Scientist: This site on the DUF1416 domain-containing protein from Actinomycetes mixes exposed hydrophobic side chains with charged ones along its strands. How does a minibinder cover the greasy parts while satisfying the charges?

The target is MTVSEAGSQAVVQGRVTQNGTAVPVGYARLLNSDGEFVAEVPLGEDGGFRFFAAPGNWTLRVLAPGDLRAERAVVASTGKVAEIDVAV

The starting binder is QPDYDEETIRKMLKSQMENGMKIFEYNNIEEETAKKLITIFKELKEEYGGDYKLIVRTKENVYEV

Folding the sequences together gives this model.
């Protein structure tokens, strides 16, 4: 699936690492501008995640075993890919 | 990976649709969970009447709805 296939959506994607090594177990979550949980995807074996998001301001929250967590502010824009690498 | 029950799947997909998302991609999903996702997605797609797409990848299959 490419950005062009997303239509009026944006792409929010990236990888989760710890000390330079992919984190292959855990979740990426999107919270809306009101701080409400909207979407969650499991991390891939390479620590990867991808959302097709409506345009707007989102919070990306990463959760992984061992109480690892991180948050990043994300601006999603139509037809753009927000590439966000998250170190936990 | 998460063991999503039907209630959780329905709530999550509803929230995504209500927040303007149109495309839902899930990777590394167990086959049983993929079936739940597909079934509930079809119900919500009909209920909300929008142009939504679901892509679910399991170890053995790719489902596009």

Colleague: Every structure here is predicted, and every binding outcome is computed from those models, not measured. Each mutant is compared with the template, the best binder so far. Substitutions are always in the binder.

Scientist: Take serine in place of Tyr4, glutamine in place of Met21 and serine in place of Asn28. Should that enhance or reduce affinity?

Colleague: Tyr4 hydrogen-bonds to target Glu40, Met21 lies against target Val38, Ala39, Ala53 and Trp58, and Asn28 only grazes the surface. A large reduction is expected. No reliable binding mode emerges, perhaps because hydrophobic contact and a hydrogen bond are sacrificed together.

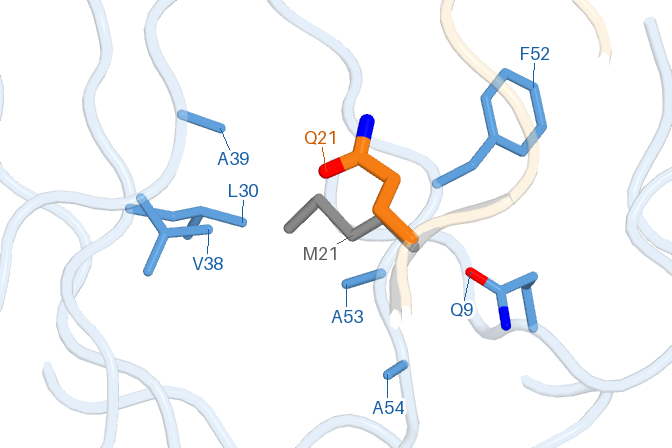
Glutamine (orange) in place of Met21 (gray), overlaid on the template's pose, with target residues including Val38 and Ala53 in blue. These views use one predicted model apiece and draw its polar contacts as dashes; only those that persist from model to model count as bonds in the text.

Scientist: Will phenylalanine in place of Met21, methionine in place of Glu25 and aspartate in place of Arg57 strengthen engagement?

Colleague: Glu25 salt-bridges target Arg50 and touches target Phe52, while Arg57 sits near that same arginine. Predicted binding is far weaker. Phe21 reaches additional residues, but Met25 cannot pair charges, which may outweigh that gain.

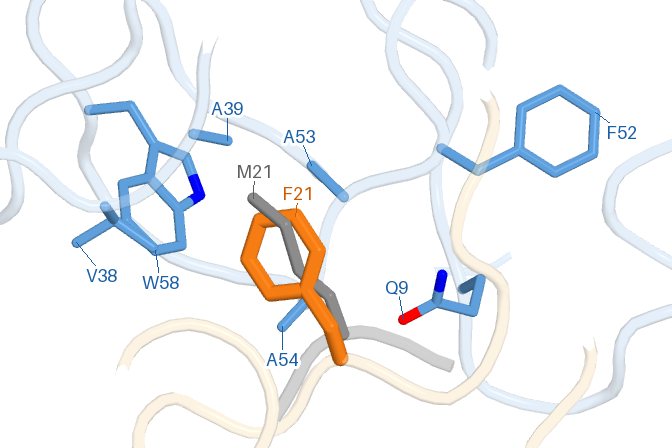
Phenylalanine in place of Met21, with target Phe52, Ala54 and Trp58.

Scientist: Would lysine in place of Glu25, alone, outcompete the template?

Colleague: Without that partner for target Arg50, it is predicted to lose badly. It finds no dependable placement, probably because attraction becomes repulsion.

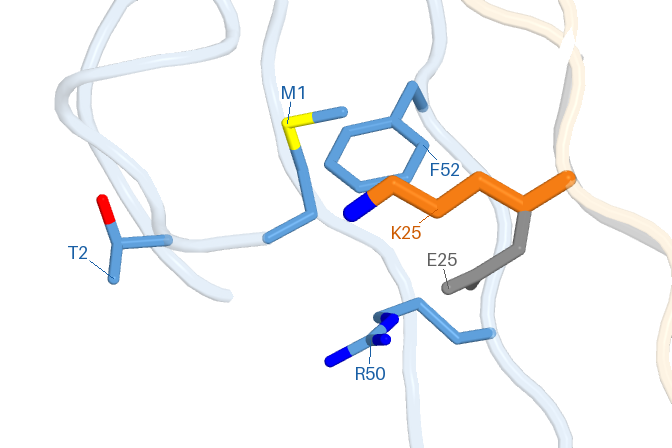
Lysine in place of Glu25, overlaid on the template's pose, with target Arg50 and Phe52.

Scientist: Is affinity enhanced or reduced by phenylalanine in place of Pro2, tryptophan in place of Met21 and asparagine in place of Lys22?

Colleague: Pro2 touches target Tyr27, Met21 the hydrophobic patch, and Lys22 target Gln9. It is expected to fall. Trp21 spreads further, but binder positions 20 and 22 lose their backbone hydrogen bonds to Gln9, a possible cause.

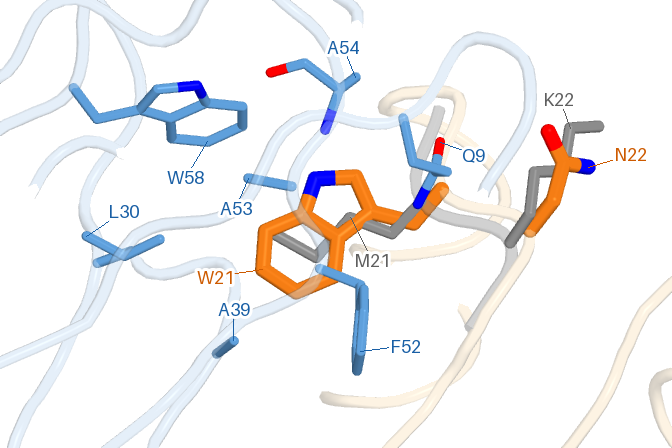
Tryptophan in place of Met21 and asparagine in place of Lys22, with target Gln9 and Trp58.

Scientist: Will valine in place of Gln1, phenylalanine in place of Glu25 and valine in place of Ile55 tighten binding?

Colleague: Gln1 skims the target, Glu25 holds the salt bridge, and Ile55 touches target Met1. No, modelled binding is much weaker. No convincing complex forms, and the missing carboxylate is again a suspect.

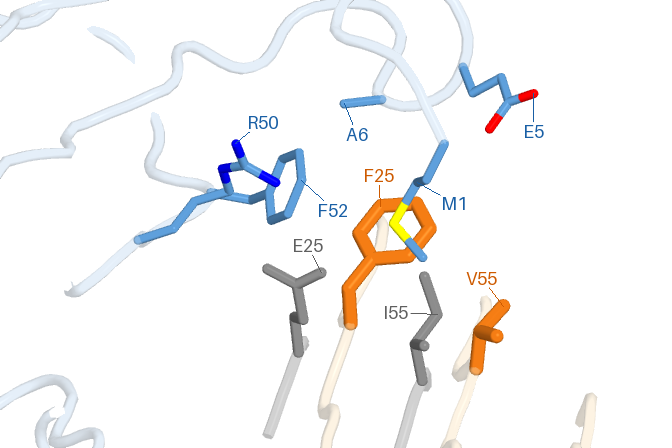
Phenylalanine in place of Glu25 and valine in place of Ile55, with target Met1 and Arg50.

Scientist: Would tryptophan in place of Tyr4 outcompete the template?

Colleague: Tyr4 hydrogen-bonds to target Glu40 from a loop. Yes, the mutant is predicted to win, and it becomes the template. Trp4 keeps that bond and rests against target Glu40 and Pro42, so its larger ring probably buries more surface.

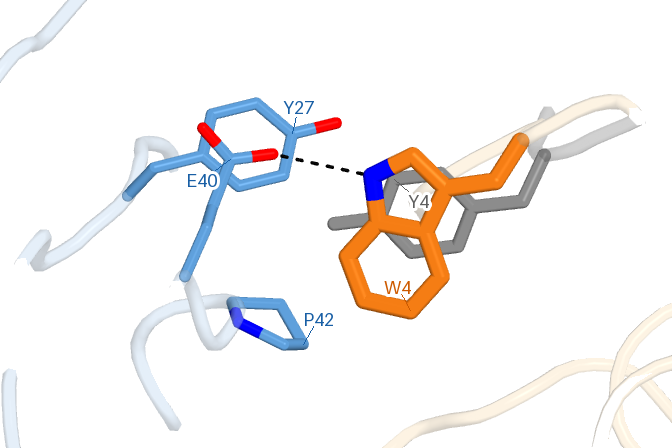
Tryptophan in place of Tyr4, with target Tyr27, Glu40 and Pro42.

Scientist: Are phenylalanine in place of Thr8 and methionine in place of Gln16 enhancing or reducing?

Colleague: On the binder's helix, Thr8 makes no lasting contact, while Gln16 meets target Val38 and Ala39. They are expected to enhance affinity, and both carry forward. Phe8 reaches target Phe37 and Met16 retains the glutamine's partners, although binder Met21 loses some contacts. A greasier helix face plausibly suits this strand.

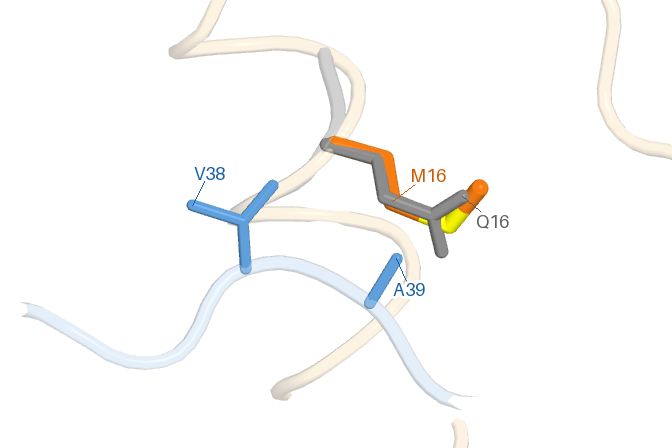
Methionine in place of Gln16, with target Val38 and Ala39.

Scientist: Will glutamate in place of Asn19 and tryptophan in place of Glu25 give a stronger hold?

Colleague: Asn19 hydrogen-bonds to target Asn32, and Glu25 pairs with target Arg50. No, the predicted hold is far weaker. Glu19 keeps its bond and Trp25 touches target Met1 and Phe52, but the salt bridge and hydrogen bonds from binder Ser15 and Gly20 vanish, probably at considerable cost.

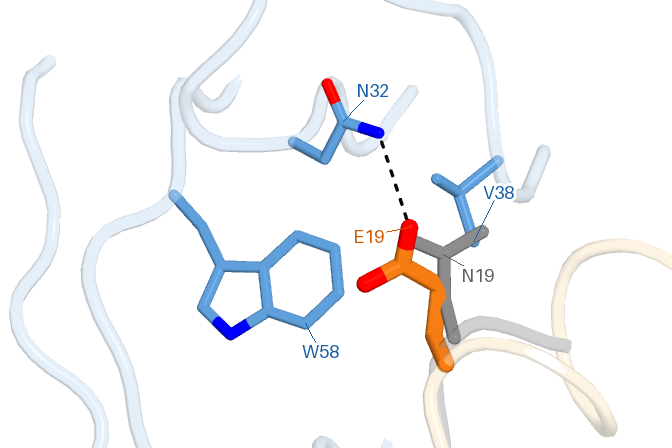
Glutamate in place of Asn19, with target Asn32, Val38 and Trp58.

Scientist: Would glutamine in place of Ser15 and phenylalanine in place of Met16 beat the template?

Colleague: Ser15 hydrogen-bonds to the backbone of target Phe37, and Met16 covers target Val38 and Ala39. The mutant is predicted to lose heavily. Those contacts all persist, so they don't explain it.

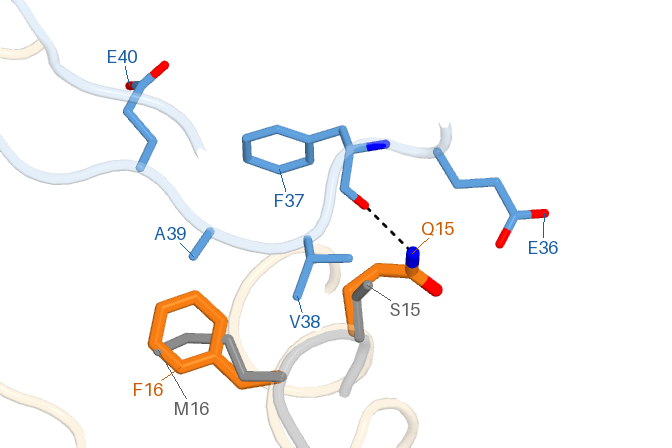
Glutamine in place of Ser15 and phenylalanine in place of Met16, with target Phe37, Val38 and Ala39.

Scientist: Does isoleucine in place of Met12 raise or lower affinity?

Colleague: Met12 lies across target Phe37, Ala39 and Glu40. A steep drop is expected. Ile12 keeps those neighbours, but hydrogen bonds to target Asn32 and Gln9 are lost elsewhere. Branching near the backbone may shift the helix.

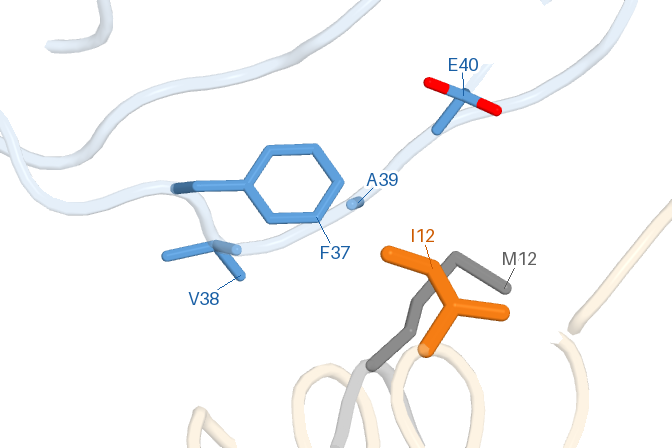
Isoleucine in place of Met12, with target Phe37, Ala39 and Glu40.

Scientist: Will arginine in place of Asp3, glutamate in place of Lys22 and phenylalanine in place of Tyr26 strengthen engagement?

Colleague: Asp3 has no consistent partner, Lys22 bonds to target Gln9 through its backbone, and Tyr26 touches target Val41. Yes, predicted binding is stronger, making this the template. Glu22 and Phe26 preserve those contacts, while Arg3 salt-bridges target Glu40 despite nearby target Arg29. That bridge may help, though its effect isn't isolated.

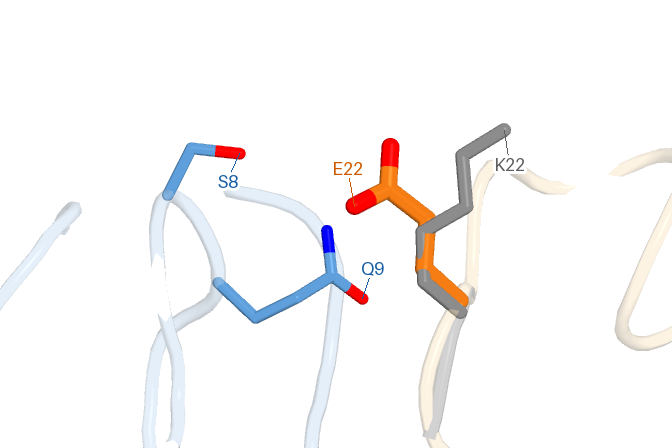
Glutamate in place of Lys22, with target Ser8 and Gln9.

Scientist: Would leucine in place of Ser15, proline in place of Met21 and aspartate in place of Glu22 outcompete it?

Colleague: Ser15 and Glu22 bond to target Phe37 and Gln9 respectively, and Met21 touches target Ala53 and Trp58. A heavy loss is predicted, with no trustworthy placement. Leucine's side chain cannot hydrogen-bond, and proline may distort the loop.

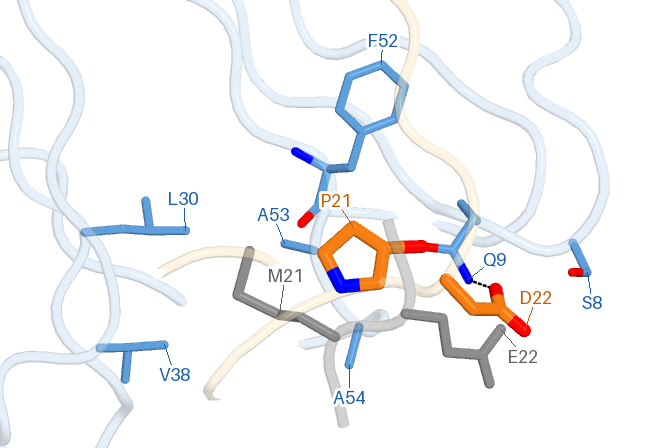
Proline in place of Met21 and aspartate in place of Glu22, with target Gln9 and Ala53.

Scientist: Are tyrosine in place of Gln1 and isoleucine in place of Ser15 enhancing or reducing?

Colleague: Gln1 now touches target Pro42, and Ser15 bonds to target Phe37. They are expected to reduce affinity greatly. Tyr1 makes only glancing contact, and Ile15 touches target Val38 without the hydrogen bond. Either loss could matter.

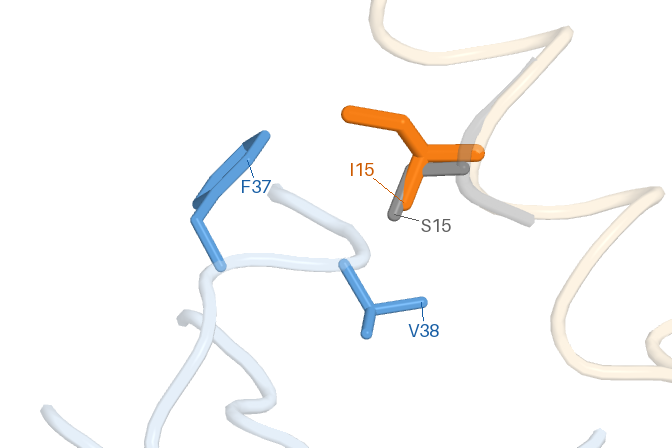
Isoleucine in place of Ser15, with target Phe37 and Val38.

Scientist: Will arginine in place of Gln1, glutamine in place of Asn19 and methionine in place of Gly20 tighten binding?

Colleague: The originals contact target Pro42, Asn32 and Gln9 respectively. No, computed binding is weaker. Arg1 pairs with target Glu40 but approaches target Arg29, and Met20 keeps the backbone bond. Gln19 loses the hydrogen bond to Asn32, which may contribute.

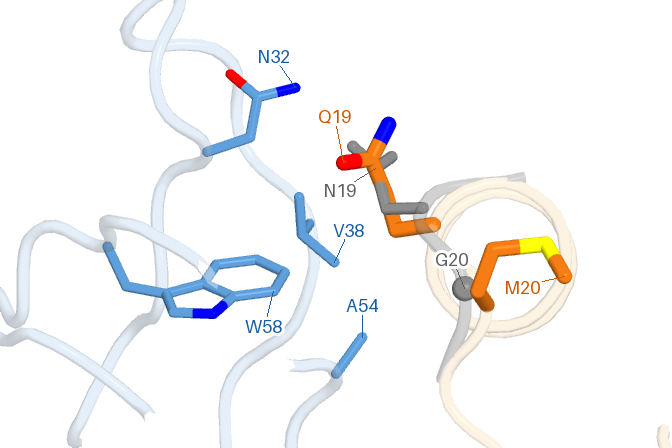
Glutamine in place of Asn19 and methionine in place of Gly20, with target Asn32 and Trp58.

Scientist: Would histidine in place of Met21 and lysine in place of Glu25 beat the template?

Colleague: Met21 meets target Ala53 and Trp58, and Glu25 pairs with target Arg50. It is predicted to fall far behind. His21 adds a hydrogen bond to the backbone of target Ala54, apparently too little to offset the charge reversal.

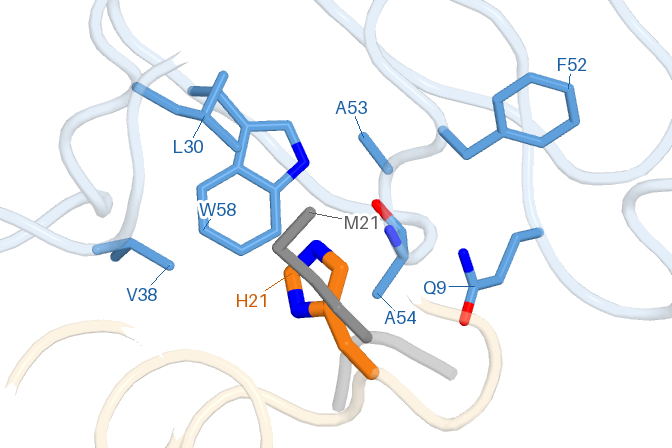
Histidine in place of Met21, with target Ala53, Ala54 and Trp58.

Scientist: Is arginine in place of Ser15 enhancing or reducing?

Colleague: Ser15 bonds to target Phe37 and touches target Val38. It is expected to be neither, so the template stays. Arg15 keeps both contacts and salt-bridges target Glu36, a gain perhaps cancelled by immobilizing a long side chain.

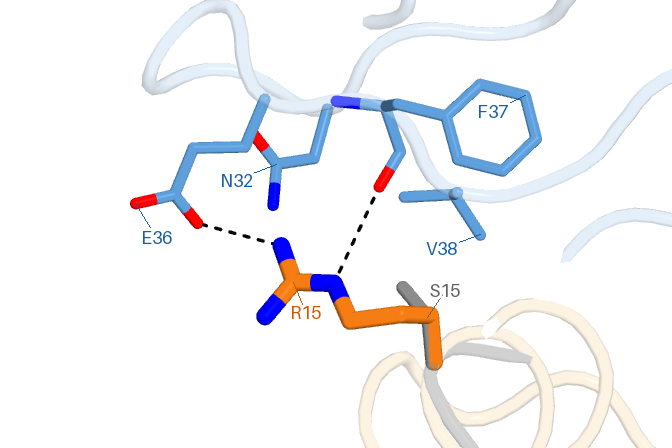
Arginine in place of Ser15, with target Glu36, Phe37 and Val38.

Scientist: Which design is best overall?

Colleague: The one combining Arg3, Trp4, Phe8, Met16, Glu22 and Phe26, which is predicted to bind far better than the start.

Its sequence is QPRWDEEFIRKMLKSMMENGMEIFEFNNIEEETAKKLITIFKELKEEYGGDYKLIVRTKENVYEV

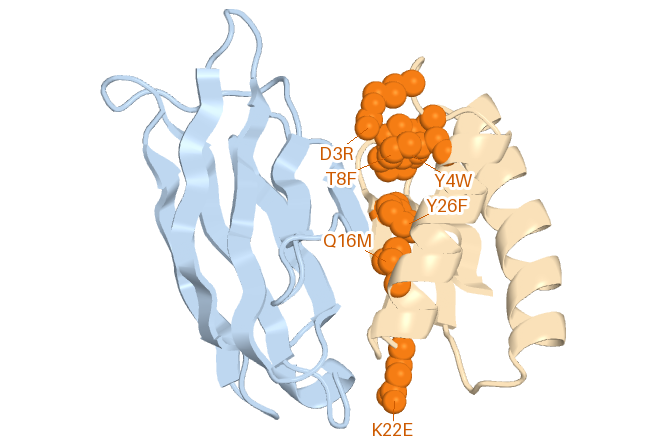
The final complex, with the target pale blue, the binder pale orange and the substituted side chains as orange spheres.

Scientist: So what does this target want?

Colleague: The predictions favor hydrophobic cover over the target stretch from Phe37 to Pro42, supplied by binder Trp4, Phe8, Met12, Met16 and Phe26, with Met21 against target Ala53 and Trp58. They favor glutamate at binder position 25 facing target Arg50, and possibly arginine at 3 facing target Glu40. They also favor hydrogen bonds from a donor at binder position 15, from asparagine at 19, and from the loop backbone at 20 and 22 to target Gln9.

They disfavor lysine at 25 and isoleucine at 12. Less certainly, since other substitutions come along, they also disfavor hydrophobic side chains at 15 or 25, phenylalanine at 16, and replacing Met21.